Target, the Gnk2-homologous domain of Arabidopsis thaliana cysteine-rich repeat secretory protein 55: TGAGLIYFNVANVTEIDPKKFDNELGALFDKIRSEAVLPKNKGLGKGKTKLTPFVTLNGLVQCTRDLSELDCAQCFATAVGSFMTTCHNKKGCRVLYSSCYVRYEFYPF

Starting minibinder, 63 residues: MPEFDSYDWGIIRIGASERLEEKFLEFDEALEELQKNGGSDEEIQELIERYLKEFRDELNRER

Computed backbone of the complex, before any changes:
């Protein structure tokens, strides 16, 4: 019900099996969004994971500091959901909602 | 040449206006430039925070 923007790379993943990509993406974002809601991290989570010896997936999540831990987690959950729908099997995705931002790319950022 | 882009990108607006999309594009360019110049995690966090608040403020004005 919230307004947002999804900005995605039109290029499809070809470097790994789509199911493996889905699993690795999910695991990365479970980790970094859990880290982001820890008070010391002030809403920011960043991380990377190797998909192959030559390809690294890079991720970032951030919510605004005025959100409670619960509201931040809920915003991330909604935004990351777009990775499995609009952005499914894409080589990059950036999702902007009013209080959080999530992004992944195959390059460091 | 700011509009030169080596990637093809799609965009989906979820109840967002063209004005909000313009703000996102400004944010995206600013973030990319900061990262290219070796911006610290703190600088990146502050930039993202500023633009998210601006995006929220603009959404509220449009209602």
């Amino acid at each position: 019900t919230g307004a947002g923007l999804i900005y995605f790379n039109v290029a499809n993943v070809t470097e790994i099996d789509p199911k493996k990509f889905d699993n690795e993406l999910g695991a990365l974002f479970d980790k970094i969004r859990s880290e982001a809601v820890l008070p010391k991290n002030k809403g920011l989570g960043k991380g990377k994971t190797k998909l192959t010896p030559f390809v690294t997936l890079n991720g970032l999540v951030q919510c605004t500091r005025d959100l409670s831990e619960l509201d931040c987690a809920q915003c991330f959950a909604t935004a990351v959901g777009s990775f499995m729908t609009t952005c499914h099997n894409k080589k990059g995705c950036r999702v902007l909602y009013s209080s959080c931002y999530v992004r992944y790319e195959f390059y460091p950022f | 040449m700011p509009e030169f882009d080596s990637y093809d990108w799609g965009i989906i607006r979820i109840g967002a206006s063209e004005r909000l999309e313009e703000k996102f594009l400004e944010f995206d360019e600013a973030l990319e430039e900061l990262q290219k110049n070796g911006g610290s995690d703190e600088e990146i966090q502050e930039l993202i925070e500023r633009y998210l608040k601006e995006f929220r403020d603009e959404l509220n004005r449009e209602r």

The site comprised the edge and face of a target sheet. The binder's strand paired through its backbone with target Gly4, Ile6 and Phe8. Its two helices covered a hydrophobic patch including target Leu5, Tyr7, Leu96 and Tyr101, bordered by Arg65, Arg94 and Arg103. All structures and binding effects described here were computed, not measured.

The first mutant changed binder Leu20 to Val and Leu59 to Arg. Leu20, in the first helix, had grazed target Leu5, while Leu59, in the second, rested on target Ala3. The prediction was essentially unchanged, and the starting design remained the parent sequence. Val20 made no steady contact and Arg59 still reached Ala3, suggesting that neither leucine was essential.

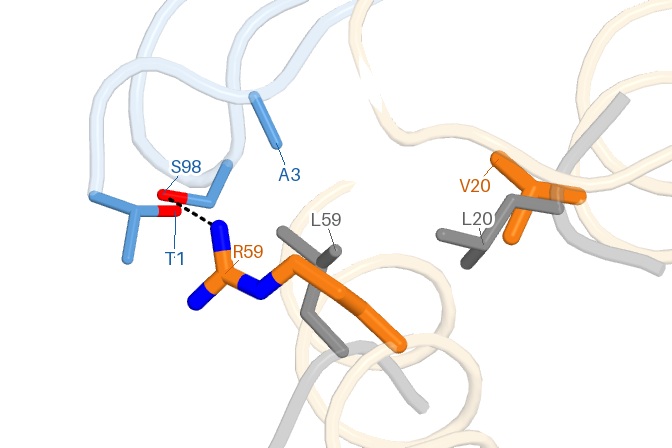
Binder Leu20 to Val and Leu59 to Arg with target Thr1, Ala3 and Ser98, showing old side chains in gray, new ones in orange and target residues in blue. The close-ups each come from a single predicted structure, whose polar contacts are dashed; the discussion ignores those that don't recur across predictions.

Binder Glu21 to Leu replaced a first-helix residue that only brushed target Leu5. The modelled interface improved, and this mutant became the parent sequence. Leu21 packed against Leu5, which probably favored a hydrocarbon neighbor over a carboxylate.

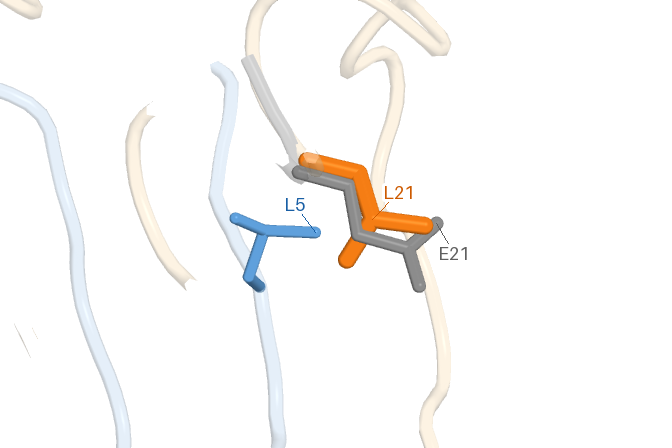
Binder Glu21 to Leu beside target Leu5.

In the binder's strand, Ile11 to Trp altered a side chain lying against target Tyr7. The mutant scored below the parent sequence and was dropped. Trp11 still met Tyr7, but second-helix contacts with target Leu5 and Leu60 disappeared. The bulky ring may have shifted how the binder sat.

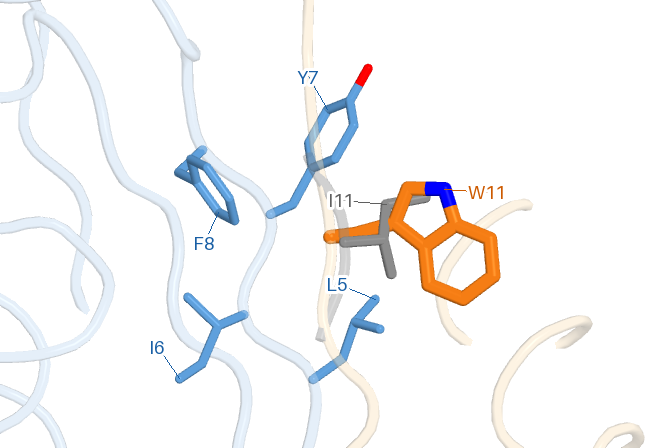
Binder Ile11 to Trp with target Leu5, Ile6, Tyr7 and Phe8.

Further along that strand came Ile14 to Asn, where isoleucine had nestled against target Gly4, Ile6 and Tyr97. The result was a predicted loss. Asn14 kept the backbone pairing and hydrogen-bonded to the backbone of target Gly2, which apparently did not repay the lost hydrophobic packing.

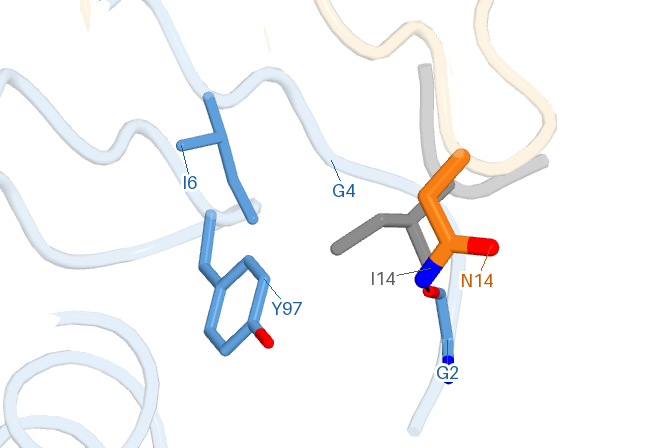
Binder Ile14 to Asn among target Gly2, Gly4, Ile6 and Tyr97.

Binder Leu21 to Ala shortened the side chain resting on target Leu5. It came out behind in the prediction, so leucine stayed. Alanine only skimmed target Leu5 and Tyr7, implying that this position needed nonpolar reach as well as the absence of charge.

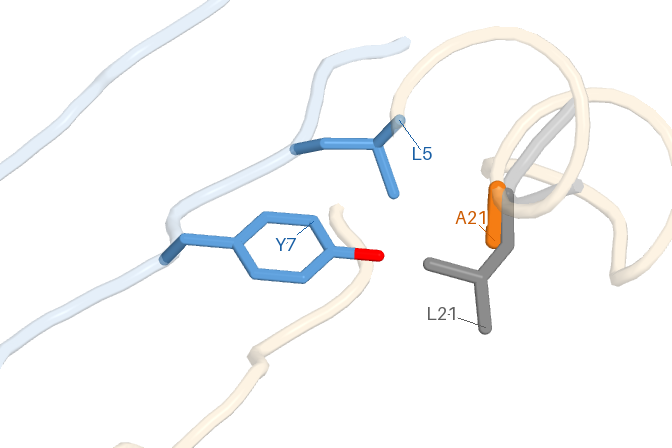
Binder Leu21 to Ala near target Leu5 and Tyr7.

The next mutant combined binder Ile14 to Val with Ile48 to Lys. Ile14 had contacted target Gly4, Ile6 and Tyr97, and second-helix Ile48 had touched target Leu60, Gln62 and Tyr101. The predicted loss was large. The binder could not be placed reliably, leaving its new contacts unknown. Burying a lysine charge was a plausible cause, but neither mutation was tested alone.

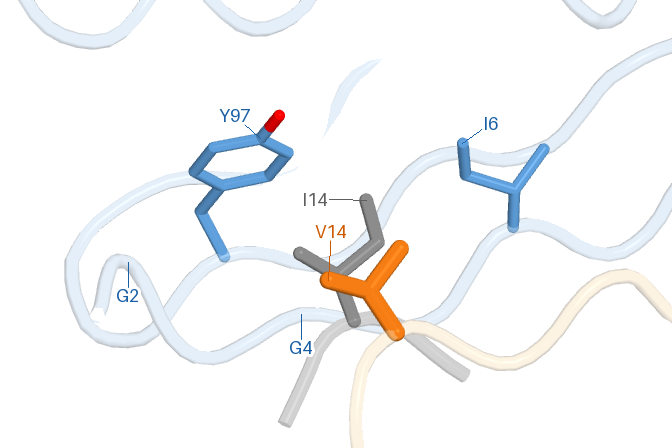
Binder Ile14 to Val with target Gly2, Gly4, Ile6 and Tyr97.

Binder Asp8 to Ser changed a loop residue whose backbone hydrogen-bonded to that of target Val10. It scored level with the parent sequence and was not kept. Serine made the same bond, consistent with a contact that depended little on the side chain.

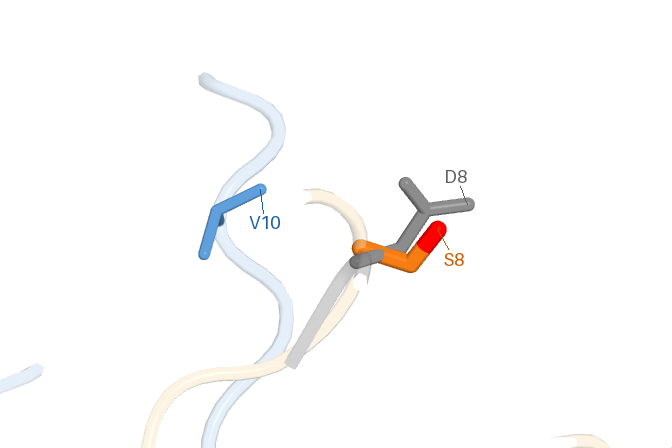
Binder Asp8 to Ser beside target Val10.

Binder Gly15 to Ser was paired with Gln35 to Asp. The loop glycine had scarcely reached target Ala3, while the first-helix glutamine hydrogen-bonded to target Arg103 and leaned on Phe109. The modelled interface deteriorated. Ser15 packed against Ala3, and Asp35 retained Phe109 but lost the bond to Arg103. Aspartate may have been too short, though giving up glycine's flexibility could also have mattered.

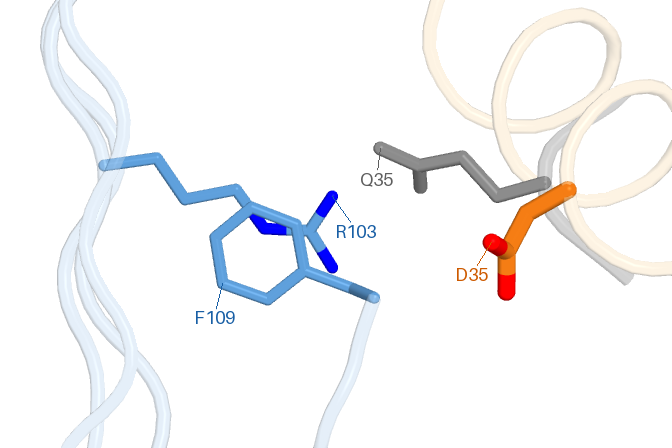
Binder Gln35 to Asp with target Arg103 and Phe109.

Binder Ile12 to Val and Glu49 to Leu came together. Ile12 had paired with the backbone of target Ile6. Glu49, in the second helix, had touched target Thr64 and held Arg65 by a salt bridge and a bond to its backbone. The mutant came out ahead in the prediction, and both mutations were carried forward. Val12 kept the pairing and reached target Thr86, while Leu49 lay against target Gln62 and Arg65. Added packing may have outweighed the lost polar bonds, but the credit could not be divided.

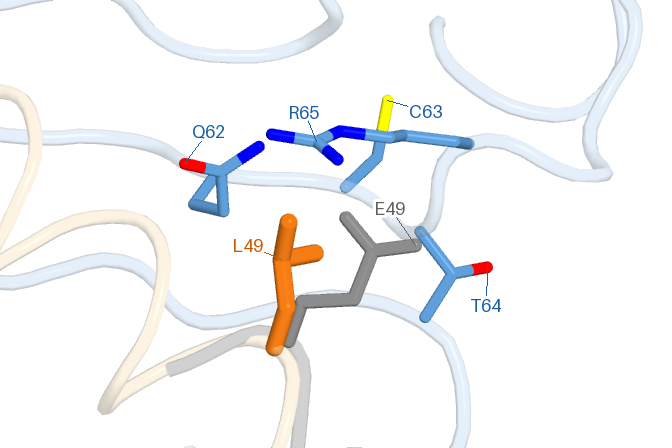
Binder Glu49 to Leu with target Gln62, Cys63, Thr64 and Arg65.

At the start of the binder's strand, Trp9 to Phe shrank a ring touching target Tyr7, Phe8, Asn9 and Arg94. The prediction hardly moved, and the parent sequence stood. Phe9 retained only Tyr7 and Phe8, so the indole's extra reach seemed dispensable.

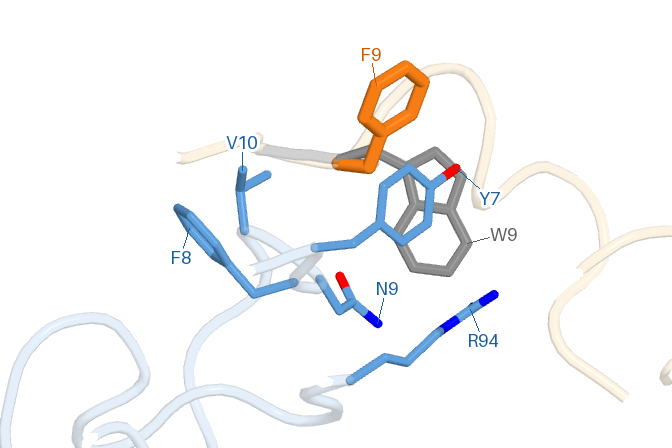
Binder Trp9 to Phe with target Tyr7, Phe8, Asn9, Val10 and Arg94.

Binder Leu31 to Glu replaced a first-helix residue packed against target Tyr101. This mutant scored below the parent sequence. Glu31 formed salt bridges with target Arg94 and Arg103, but binder Trp9, Leu21 and Leu25 lost packing on target Arg94, Leu5 and Tyr7, respectively. In this background, the charge pairs seemed to come at the expense of fit elsewhere.

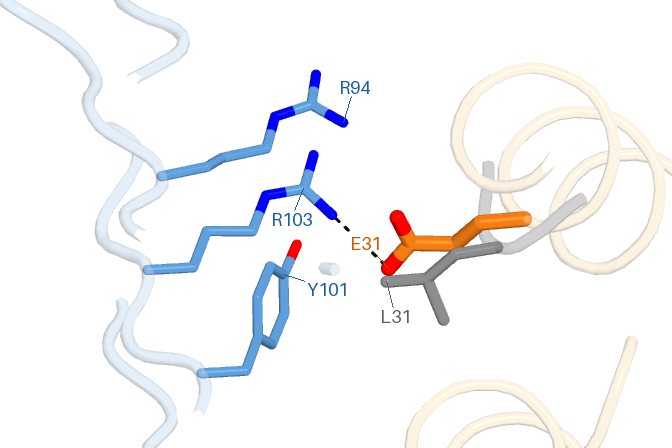
Binder Leu31 to Glu with target Arg94, Tyr101 and Arg103.

In the binder's second helix, Phe55 to Thr replaced a ring contacting target Leu5, Leu96, Tyr97 and Ser98. A predicted loss followed. Threonine reached only Ser98, probably leaving the hydrophobic surface poorly covered.

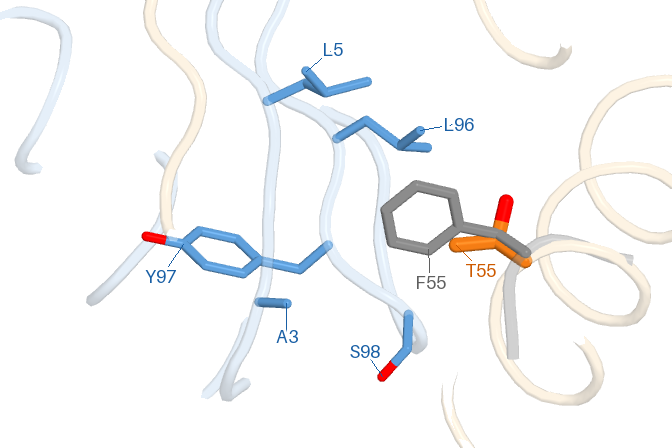
Binder Phe55 to Thr with target Ala3, Leu5, Leu96, Tyr97 and Ser98.

Binder Phe24 to Trp enlarged a first-helix ring seated among target Leu5, Tyr7 and Leu96. The modelled interface deteriorated sharply. Trp24 kept those partners and added target Arg94, but binder Leu21, Leu25 and Asp28 all lost packing. The larger ring likely wedged its neighbors away from the sheet.

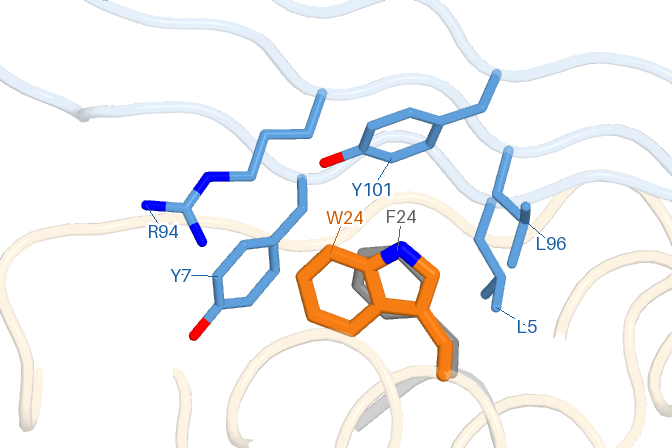
Binder Phe24 to Trp among target Leu5, Tyr7, Arg94, Leu96 and Tyr101.

Another first-helix mutant joined Asp28 to Val with Leu31 to Glu. Asp28 had touched target Tyr7 and formed a salt bridge with Arg94, while Leu31 lay on target Tyr101. The pair gave a predicted gain and became the parent sequence. Val28 packed against Tyr7, and Glu31 bridged target Arg94 and Arg103 while hydrogen-bonding to Tyr101. Since Glu31 alone had scored below the same parent, the mutation at 28 made the difference, perhaps by removing an acid that competed for Arg94. Val28 was not tested by itself.

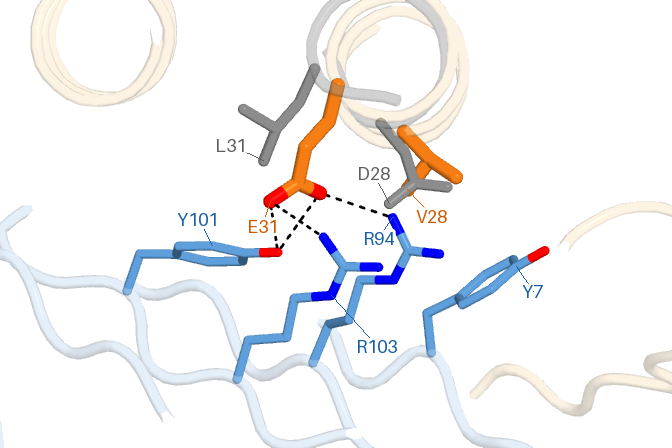
Binder Asp28 to Val and Leu31 to Glu with target Tyr7, Arg94, Tyr101 and Arg103.

Binder Ile11 to Ser changed a strand residue that by now only grazed target Ile6 and Phe8. It scored above the parent sequence and replaced it. Serine itself made little contact, but the binder's own Tyr7, in the preceding loop, settled against target Tyr7 and hydrogen-bonded to target Glu105. The benefit may therefore have been indirect.

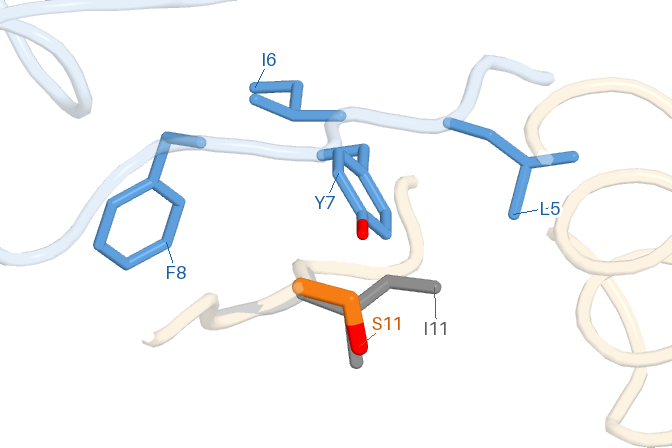
Binder Ile11 to Ser with target Leu5, Ile6, Tyr7 and Phe8.

Binder Phe24 to Ala was combined with Gln45 to Ile. Phe24 had covered target Leu5, Ile6, Tyr7 and Leu96. Gln45, in the second helix, had touched target Leu44 and hydrogen-bonded to target Gln62, Arg65 and the Lys42 backbone. The mutant came out far behind in the prediction. Ala24 retained only Leu5, and Ile45 only Leu44. Lost aromatic packing, lost hydrogen bonds or both could have been responsible.

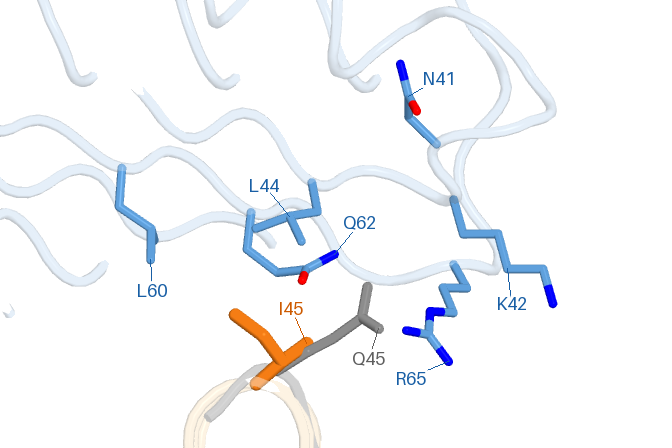
Binder Gln45 to Ile with target Asn41, Lys42, Leu44, Leu60, Gln62 and Arg65.

The best design carried Ile11 to Ser, Ile12 to Val, Glu21 to Leu, Asp28 to Val, Leu31 to Glu and Glu49 to Leu. It scored far above the start, with a confidently predicted interface.

Final sequence: MPEFDSYDWGSVRIGASERLLEKFLEFVEAEEELQKNGGSDEEIQELILRYLKEFRDELNRER

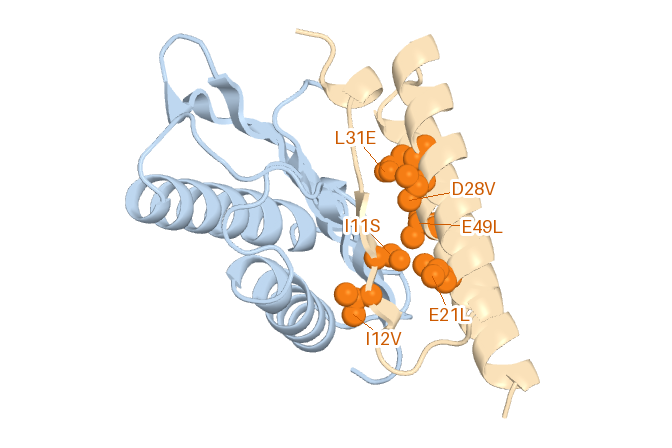
The final complex, with the target in pale blue, the binder in pale orange and side chains differing from the start as orange spheres.

Overall, the predictions favored a binder that paired its backbone with the target's edge strand through positions 8, 10, 12 and 14, and covered the sheet with well-fitted hydrophobic side chains. These were isoleucine at 14, leucine at 21, phenylalanine at 24 and 55, and probably isoleucine at 48. Position 11 did best with a small, polar serine, while Val12 and Leu49 were supported only as a pair.

Facing target Arg94 and Arg103, the predictions favored binder Glu31 when accompanied by Val28. Binder Gln35 and Gln45 supplied hydrogen bonds that appeared worth keeping, although neither was mutated alone. The features to avoid in the binder were tryptophan at 11 or 24, small or polar replacements at 14, 21 or 55, acids at both 28 and 31, and possibly a charge at 48. New contacts were no guarantee of a predicted gain, especially when the packing over target Leu5 and Tyr7 gave way.